Varying an antibody against YflT

The target is heat induced stress protein YflT: MSEKLKAVVASTFIDKDTKEKHEVGSTYETESPDRISYLQEKGYLEESKHPPEDKGEEGNEENEFPKHSGGGYYELSNGEKVKGKEEAQKAQSDLDAGE

The starting antibody Fv, with its heavy (H:) and light (L:) chains each numbered sequentially, is: VH: QVQLVQSGAEVKKPGSSVKVSCKASGYTFDYYSISWVRQAPGQGLEYLGIINPADGRTNYNEKFKGRVTITADKSTSTAYMELSSLRSEDTAVYYCARGPVLYVDTDSGFDVWGQGTMVTVSS VL: DVVMTQSPLSLPVTLGQPASISCRSSQSLVNSYGKNDLYWFQQRPGQSPRRLIYEASNRDSGVPDRFSGSGSGTDFTLKISRVEAEDVGVYYCMQSRKSPYTFGQGTKLEIK

Predicted complex (target, then binder):
């Protein structure tokens, strides 16, 4: 059974195939990754900045730092947030060395 | 018949603003985006930005961000482009053009163009 | 920004002869459906641009079949099989794969 992919509508559109209107802020669902990617490329759907998280992996995601926390910020193992992936990697390396 | 009809030519002083209108007819206005493109005399085409009339959302060429404002009025089927802090290099013909916003599997934008509006910026 | 480079910029052609215009993009124009977000426009002297080709190869309704578009990825061509007097004007390619949309410099086609 295929799972539906979801994204938030960033700009109002009517789906050619279904004739359904999708207004800004609503959730669009489809089984097609190409459809999601296309609509994101064209600005109709919000892009995800996070790696996909699978709810079926509960409790297995806690131990890799720096951990992306949204908006370009990364959380370090000490709870601090640093903007920029390279900057966060350096900061985490410094933390690891100081143990 | 699908048409985009633009407002008339304008002569402006440096530092002022201009607002060009683009009235649509012959189609359902908020089913299509409106883009703005300019052409300086003897030069090529330059994209300014786009509006989705269904929700008023815009995307601008960063070169013009802060100076260009694109709006749409669904009740009159008219889009507007306002360019502020005018300089002599803004002298150009300004065009509106439509594209699909609501039948997104066919990306066939820029299929209908307005007649163009000459904006001259001179001291 | 995606840079669009046309060649030649000036194209004198004898009536009835073929013409070919190249457009190269700095990035791939292939979208998630495998189609190319590439357009061709004709601008006759004193007129607004007119769309000729969309998605690299699809001819608009009312465009003569002597016009054809081809190419994929970064390399595209507009061909006119037999140039007629009414074909005089400037031809532009445009990409809509990435914002801001960008045009080539234009190719001025003249009869000689």

Every structure and every change in binding described here is a computed prediction, and none is a measurement.

What does leucine in place of H:Asp55 do? Prediction: it is very harmful. In the parent, the best design so far, this CDR-H2 aspartate hydrogen bonds to the target's Ser11 and Thr12, including the Thr12 backbone, and rests against Val24. The variant has no reliable pose, but leucine's side chain cannot form hydrogen bonds, which probably explains the loss.

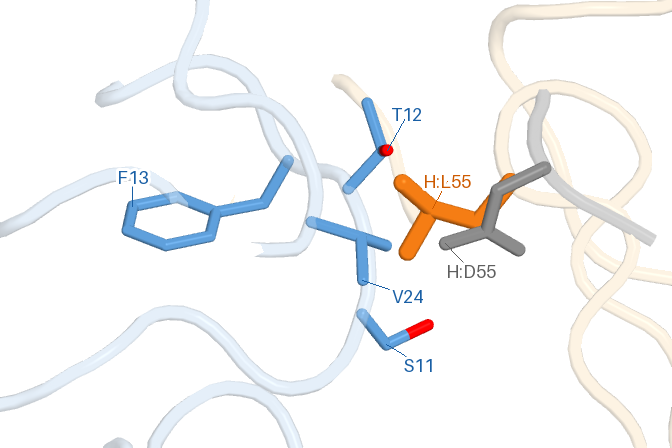
Leucine (orange) in place of H:Asp55 (gray), with target residues Ser11, Thr12, Phe13 and Val24 in blue. Each close-up shows one of several predicted models, with close polar atoms joined by dashes; the text follows the consensus of the predictions, so the two can differ.

What if leucine in place of H:Asp55 comes with isoleucine in place of H:Val104? Prediction: the pair is harmful. The parent's valine, in CDR-H3, lies against the target's Leu39 and Tyr44. The penalty is smaller than for leucine alone, so isoleucine may suit that hydrophobic patch, though the model is too uncertain to show how.

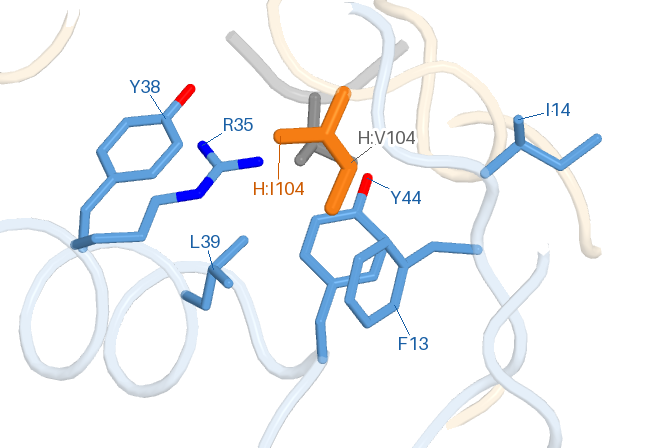
Isoleucine in place of H:Val104, near target Phe13, Tyr38, Leu39 and Tyr44.

How does valine in place of H:Asp55 fare? Prediction: this too is harmful, though less so than leucine alone. No dependable pose emerges. Both replacements are nonpolar, which suggests that the target's Ser11 and Thr12 need a hydrogen bonding partner here.

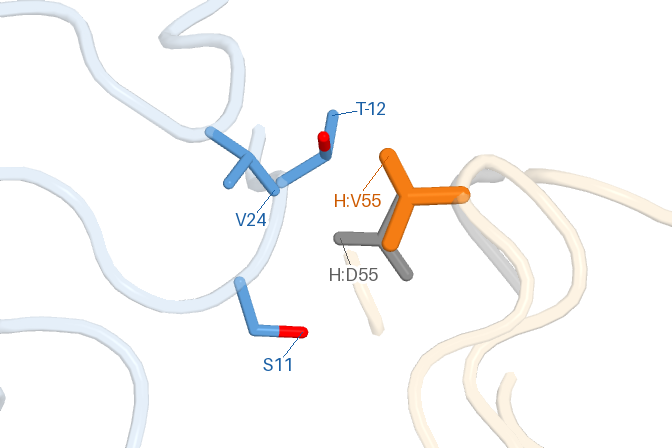
Valine in place of H:Asp55, beside target Ser11, Thr12 and Val24.

What about lysine in place of L:Arg97? Prediction: the swap is harmless but brings no gain, so the parent stays. The CDR-L3 arginine forms a salt bridge with the target's Glu41, whereas lysine only grazes Lys42. The H:Val101 backbone also loses its hydrogen bond to target Tyr44. Neither interaction appears essential.

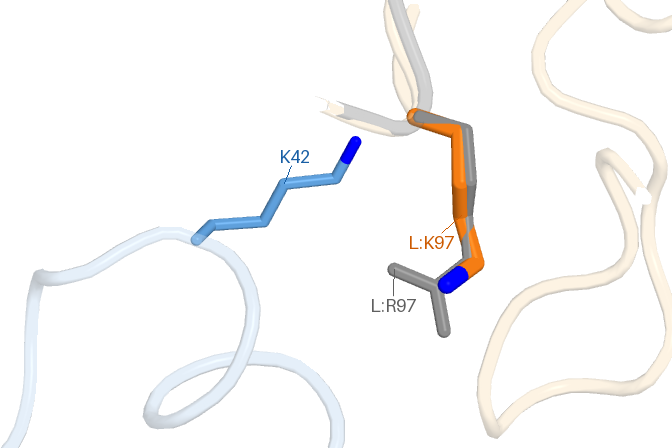
Lysine in place of L:Arg97, with target Lys42.

What happens with aspartate in place of H:Tyr31 and phenylalanine in place of L:Tyr33? Prediction: together they are harmful. In the parent, H:Tyr31 leans on the target's Ile14, while L:Tyr33 covers Asp34, Arg35 and Tyr38 and hydrogen bonds to Arg35. The variant cannot be placed with confidence. A charge beside hydrophobic Ile14 or the missing L:Tyr33 hydroxyl could be responsible.

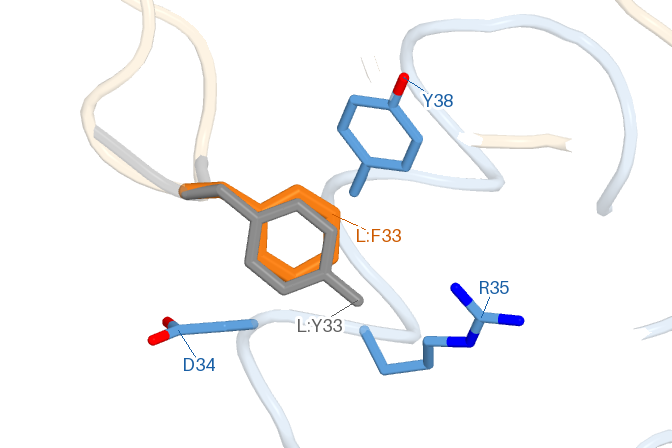
Phenylalanine in place of L:Tyr33, with target Asp34, Arg35 and Tyr38.

How does CDR-H3 respond to glutamate in place of H:Asp105 and phenylalanine in place of H:Asp107? Prediction: the combination is neutral and is not kept. Glutamate makes its salt bridge with the target's Lys16 instead of Arg35, and phenylalanine reaches Tyr38 from a position that had no steady contact. The H:Val101 backbone bond to Tyr44 disappears, so gains and losses may cancel.

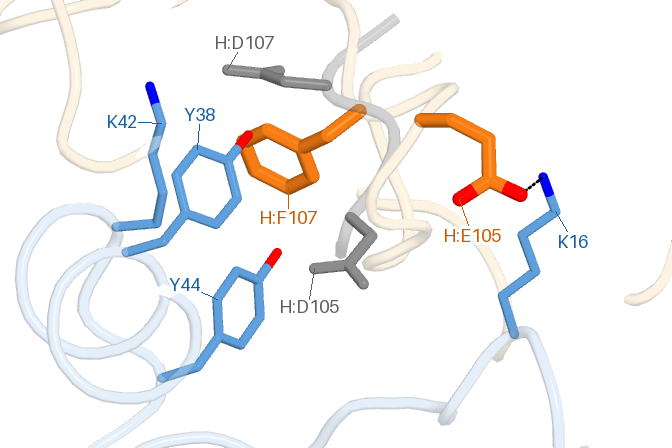
Glutamate in place of H:Asp105 and phenylalanine in place of H:Asp107, with target Lys16, Tyr38, Lys42 and Tyr44.

And glutamine in place of H:Asp105? Prediction: it is harmless, and the parent stands. The aspartate touches the target's Lys16 and pairs with Arg35, but also sits near negatively charged Asp17. Glutamine merely brushes Tyr38. Removing the charge plausibly gives up an attraction and a repulsion together.

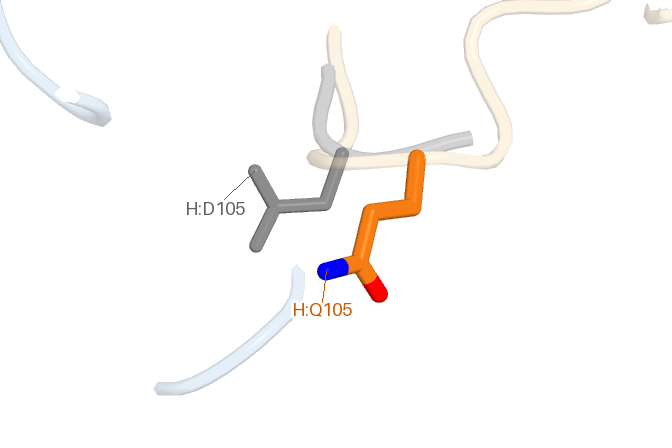
Glutamine in place of H:Asp105, with no target residue near enough to draw.

What does glycine in place of L:Ser32 do? Prediction: the mutation is harmful. This CDR-L1 serine sits against Ser37 and Tyr38 on the target's helix and hydrogen bonds to Glu41 through both side chain and backbone. The variant's placement is uncertain, but losing the hydroxyl and loosening the loop are likely costs.

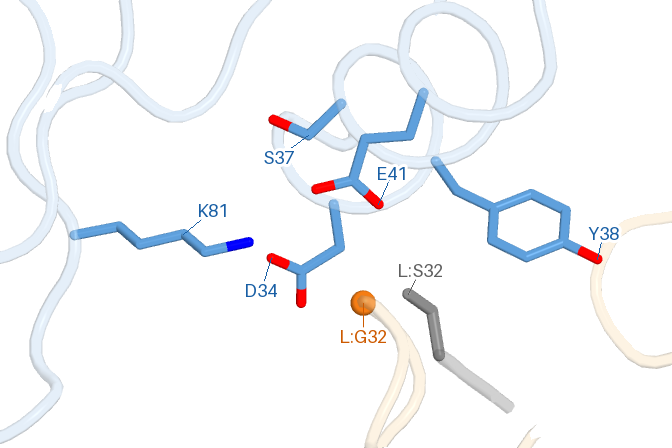
Glycine in place of L:Ser32, near target Ser37, Tyr38 and Glu41.

What comes of threonine in place of H:Leu102 with glutamate in place of L:Asp37? Prediction: the pair is harmless, without earning a place in the parent. Leucine presses on the target's Phe13 and Ile14 and bonds to Ile14 backbone to backbone, while threonine hardly reaches Ile14. Glutamate preserves the salt bridge to target Lys42, so either acid seems able to serve there.

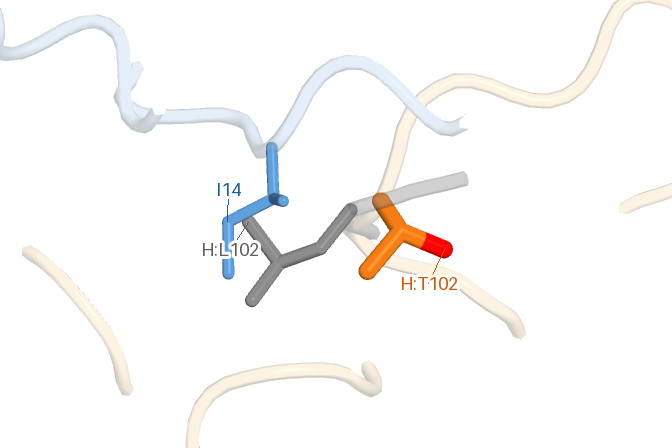
Threonine in place of H:Leu102, beside target Ile14.

What about phenylalanine in place of H:Arg57 with serine in place of H:Leu102? Prediction: this round is harmful. The parent's arginine hydrogen bonds to the backbone of target Ala10 and contacts Ser11 and Val24. Phenylalanine cannot supply that bond, and serine offers little surface to Phe13 and Ile14. With no trustworthy pose and neither mutation tried alone, the cause stays open.

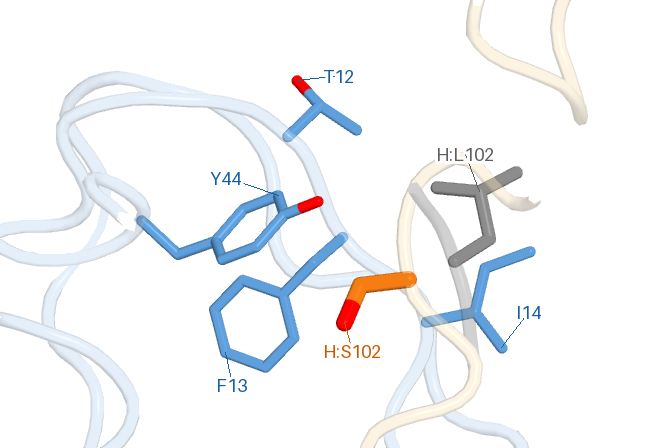
Serine in place of H:Leu102, with target Thr12, Phe13, Ile14 and Tyr44.

How do glutamate in place of H:Val104 and leucine in place of L:Ser96 fare? Prediction: they are harmful in combination. The complex is not reliably modelled. Glutamate would bring a charge to the patch formed by target Leu39 and Tyr44, while leucine might crowd the spot where the L:Ser96 backbone bonds to Lys42. Either could matter.

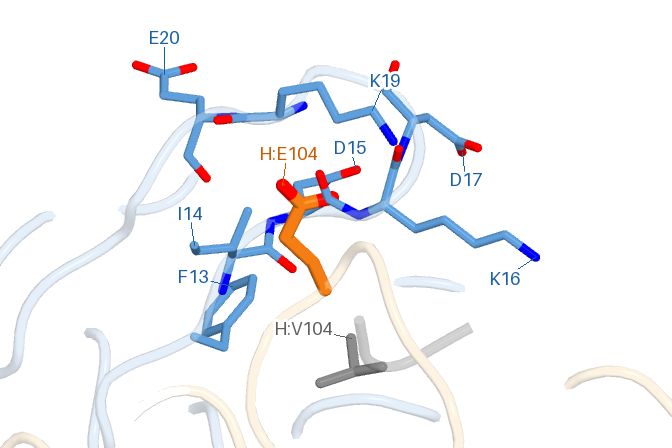
Glutamate in place of H:Val104, with target residues including Phe13, Ile14, Lys16 and Asp17.

What follows from leucine in place of H:Ala54 and lysine in place of L:Asn31? Prediction: the effect is harmful. In the parent, alanine fits against the target's Thr12 and asparagine against Tyr38. Both replacements are larger and may not fit, although there is no firm pose to confirm it.

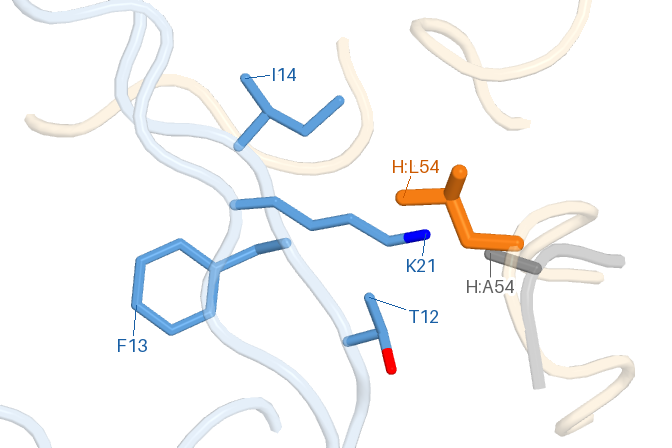
Leucine in place of H:Ala54, with target Thr12, Phe13, Ile14 and Lys21.

What happens with methionine in place of H:Tyr31 and leucine in place of H:Ser33? Prediction: the pair is very helpful, and this variant becomes the parent. In CDR-H1, methionine keeps the contact with target Ile14, and leucine just reaches Tyr44, where serine had no steady partner. Elsewhere, the H:Val104 backbone gains a hydrogen bond to Arg35 and H:Asp105 a salt bridge to Lys16, while H:Val101 loses its bond to Tyr44. CDR-H3 may be settling differently, but these modest shifts do not fully explain so large a gain, and neither mutation can take sole credit.

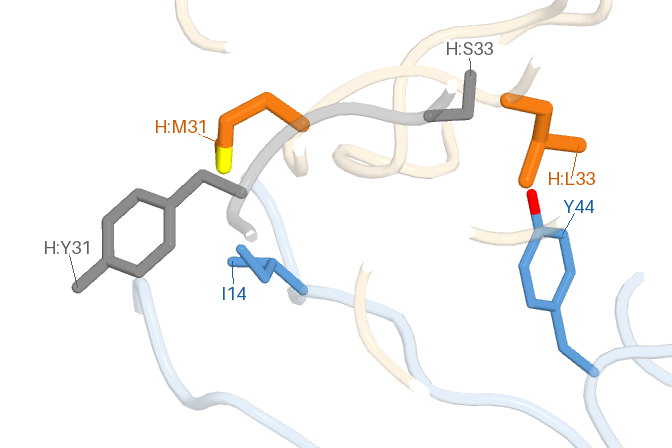
Methionine in place of H:Tyr31 and leucine in place of H:Ser33, with target Ile14 and Tyr44.

What about glutamine in place of H:Leu33 and lysine in place of H:Tyr103? Prediction: together they are helpful, and both are carried forward. Glutamine turns a glancing contact with target Tyr44 into a hydrogen bond, while lysine lies along Ile14 and Lys16 as tyrosine did. H:Leu102 now meets Thr12 and H:Thr106 meets Lys16. The H:Asp105 salt bridge moves from Lys16 to Arg35, and H:Val104 gives up its bond to Arg35. A polar partner for Tyr44 is an appealing explanation, though glutamine is not tried alone.

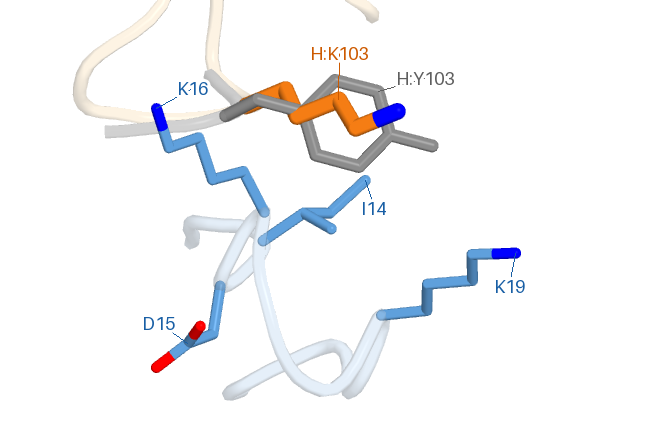
Lysine in place of H:Tyr103, with target Ile14, Asp15, Lys16 and Lys19.

What does serine in place of H:Val101 do? Prediction: it is helpful and joins the parent. Valine and serine both only skim the target's Tyr44, so the contacts do not explain the gain. A smaller, polar side chain may simply suit this part of CDR-H3.

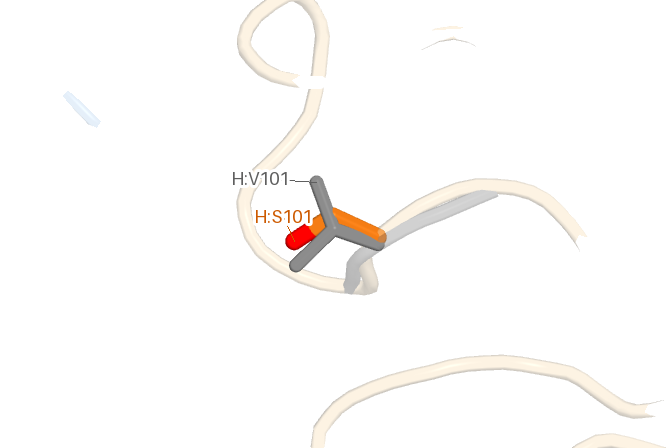
Serine in place of H:Val101, with no target residue close enough to show.

How do tyrosine in place of H:Met31 and isoleucine in place of H:Thr106 fare? Prediction: the pair is harmful and is dropped. Tyrosine still meets the target's Ile14 and isoleucine still meets Lys16, but H:Lys103 loses its hold on Lys16. The result fits a preference for methionine at H:31, yet isoleucine could equally be disturbing CDR-H3.

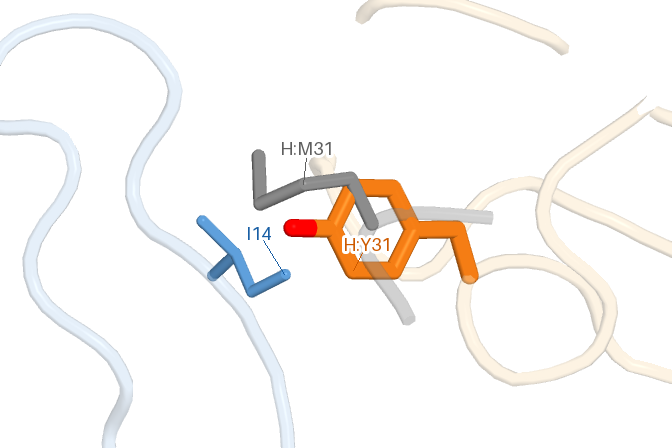
Tyrosine in place of H:Met31, beside target Ile14.

And isoleucine in place of H:Gly109? Prediction: it is harmful, so glycine stays. Neither residue makes steady contact with the target, but the rest of CDR-H3 changes. H:Ser101 gains a backbone bond to target Tyr44 and H:Leu102 a contact with Phe13, while H:Lys103 and H:Thr106 leave Lys16 and H:Val104 loses its backbone pairing with Ile14. The added bulk probably reshapes the loop.

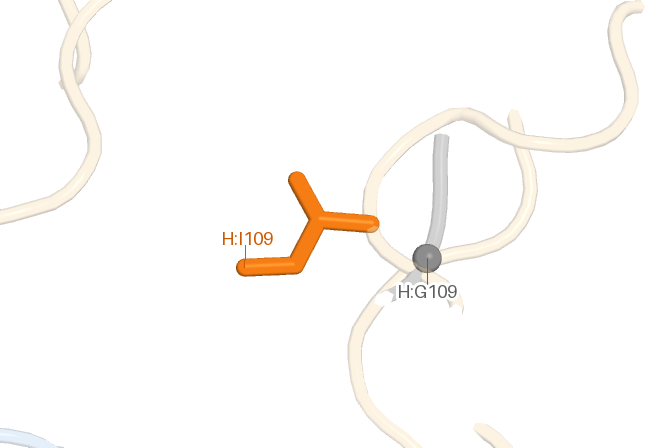
Isoleucine in place of H:Gly109, with no target residue within drawing range.

The best design overall carries H:Met31, H:Gln33, H:Ser101 and H:Lys103. It has a confidently modelled interface and is predicted to bind far better than the start: VH: QVQLVQSGAEVKKPGSSVKVSCKASGYTFDMYQISWVRQAPGQGLEYLGIINPADGRTNYNEKFKGRVTITADKSTSTAYMELSSLRSEDTAVYYCARGPSLKVDTDSGFDVWGQGTMVTVSS VL: DVVMTQSPLSLPVTLGQPASISCRSSQSLVNSYGKNDLYWFQQRPGQSPRRLIYEASNRDSGVPDRFSGSGSGTDFTLKISRVEAEDVGVYYCMQSRKSPYTFGQGTKLEIK

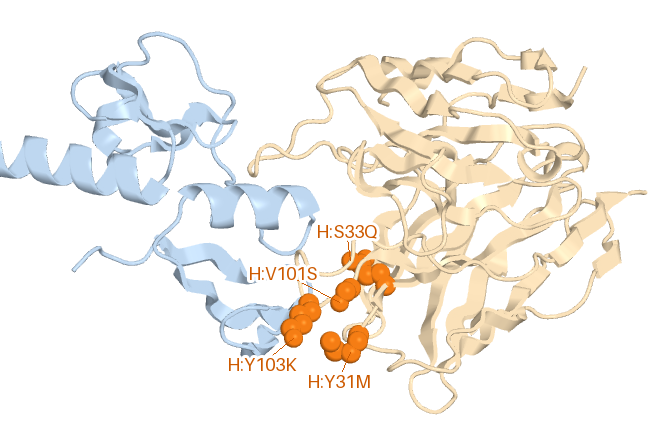
The whole final complex, with the target in pale blue, the antibody in pale orange and side chains that differ from the start as orange spheres.

So what does YflT want from a binder? At its Ser11 and Thr12 loop, the predictions favor hydrogen bonding side chains, above all H:Asp55, with H:Asn52 and the small H:Ala54 alongside. On its helix, they favor keeping L:Ser32 bonded to Glu41, while L:Tyr33 covers Arg35 and Tyr38 and an acid at L:37 faces Lys42.

Between these sites, hydrophobic H:Val104 sits among the target's Phe13, Tyr38, Leu39 and Tyr44, and the CDR-H3 backbone pairs with Ile14. The favored design has serine at H:101, methionine at H:31 against Ile14, glutamine at H:33 bonded to Tyr44 and lysine at H:103 along Ile14 and Lys16, though the last three are supported only by paired mutations. The salt bridges from L:Arg97 and H:Asp105 look dispensable.

The predictions argue against nonpolar residues at H:55, glycine at L:32 and a bulky residue at H:109. Less certainly, because these changes come in pairs, they also discourage acids at H:31 or H:104 and larger side chains at H:54 or L:31.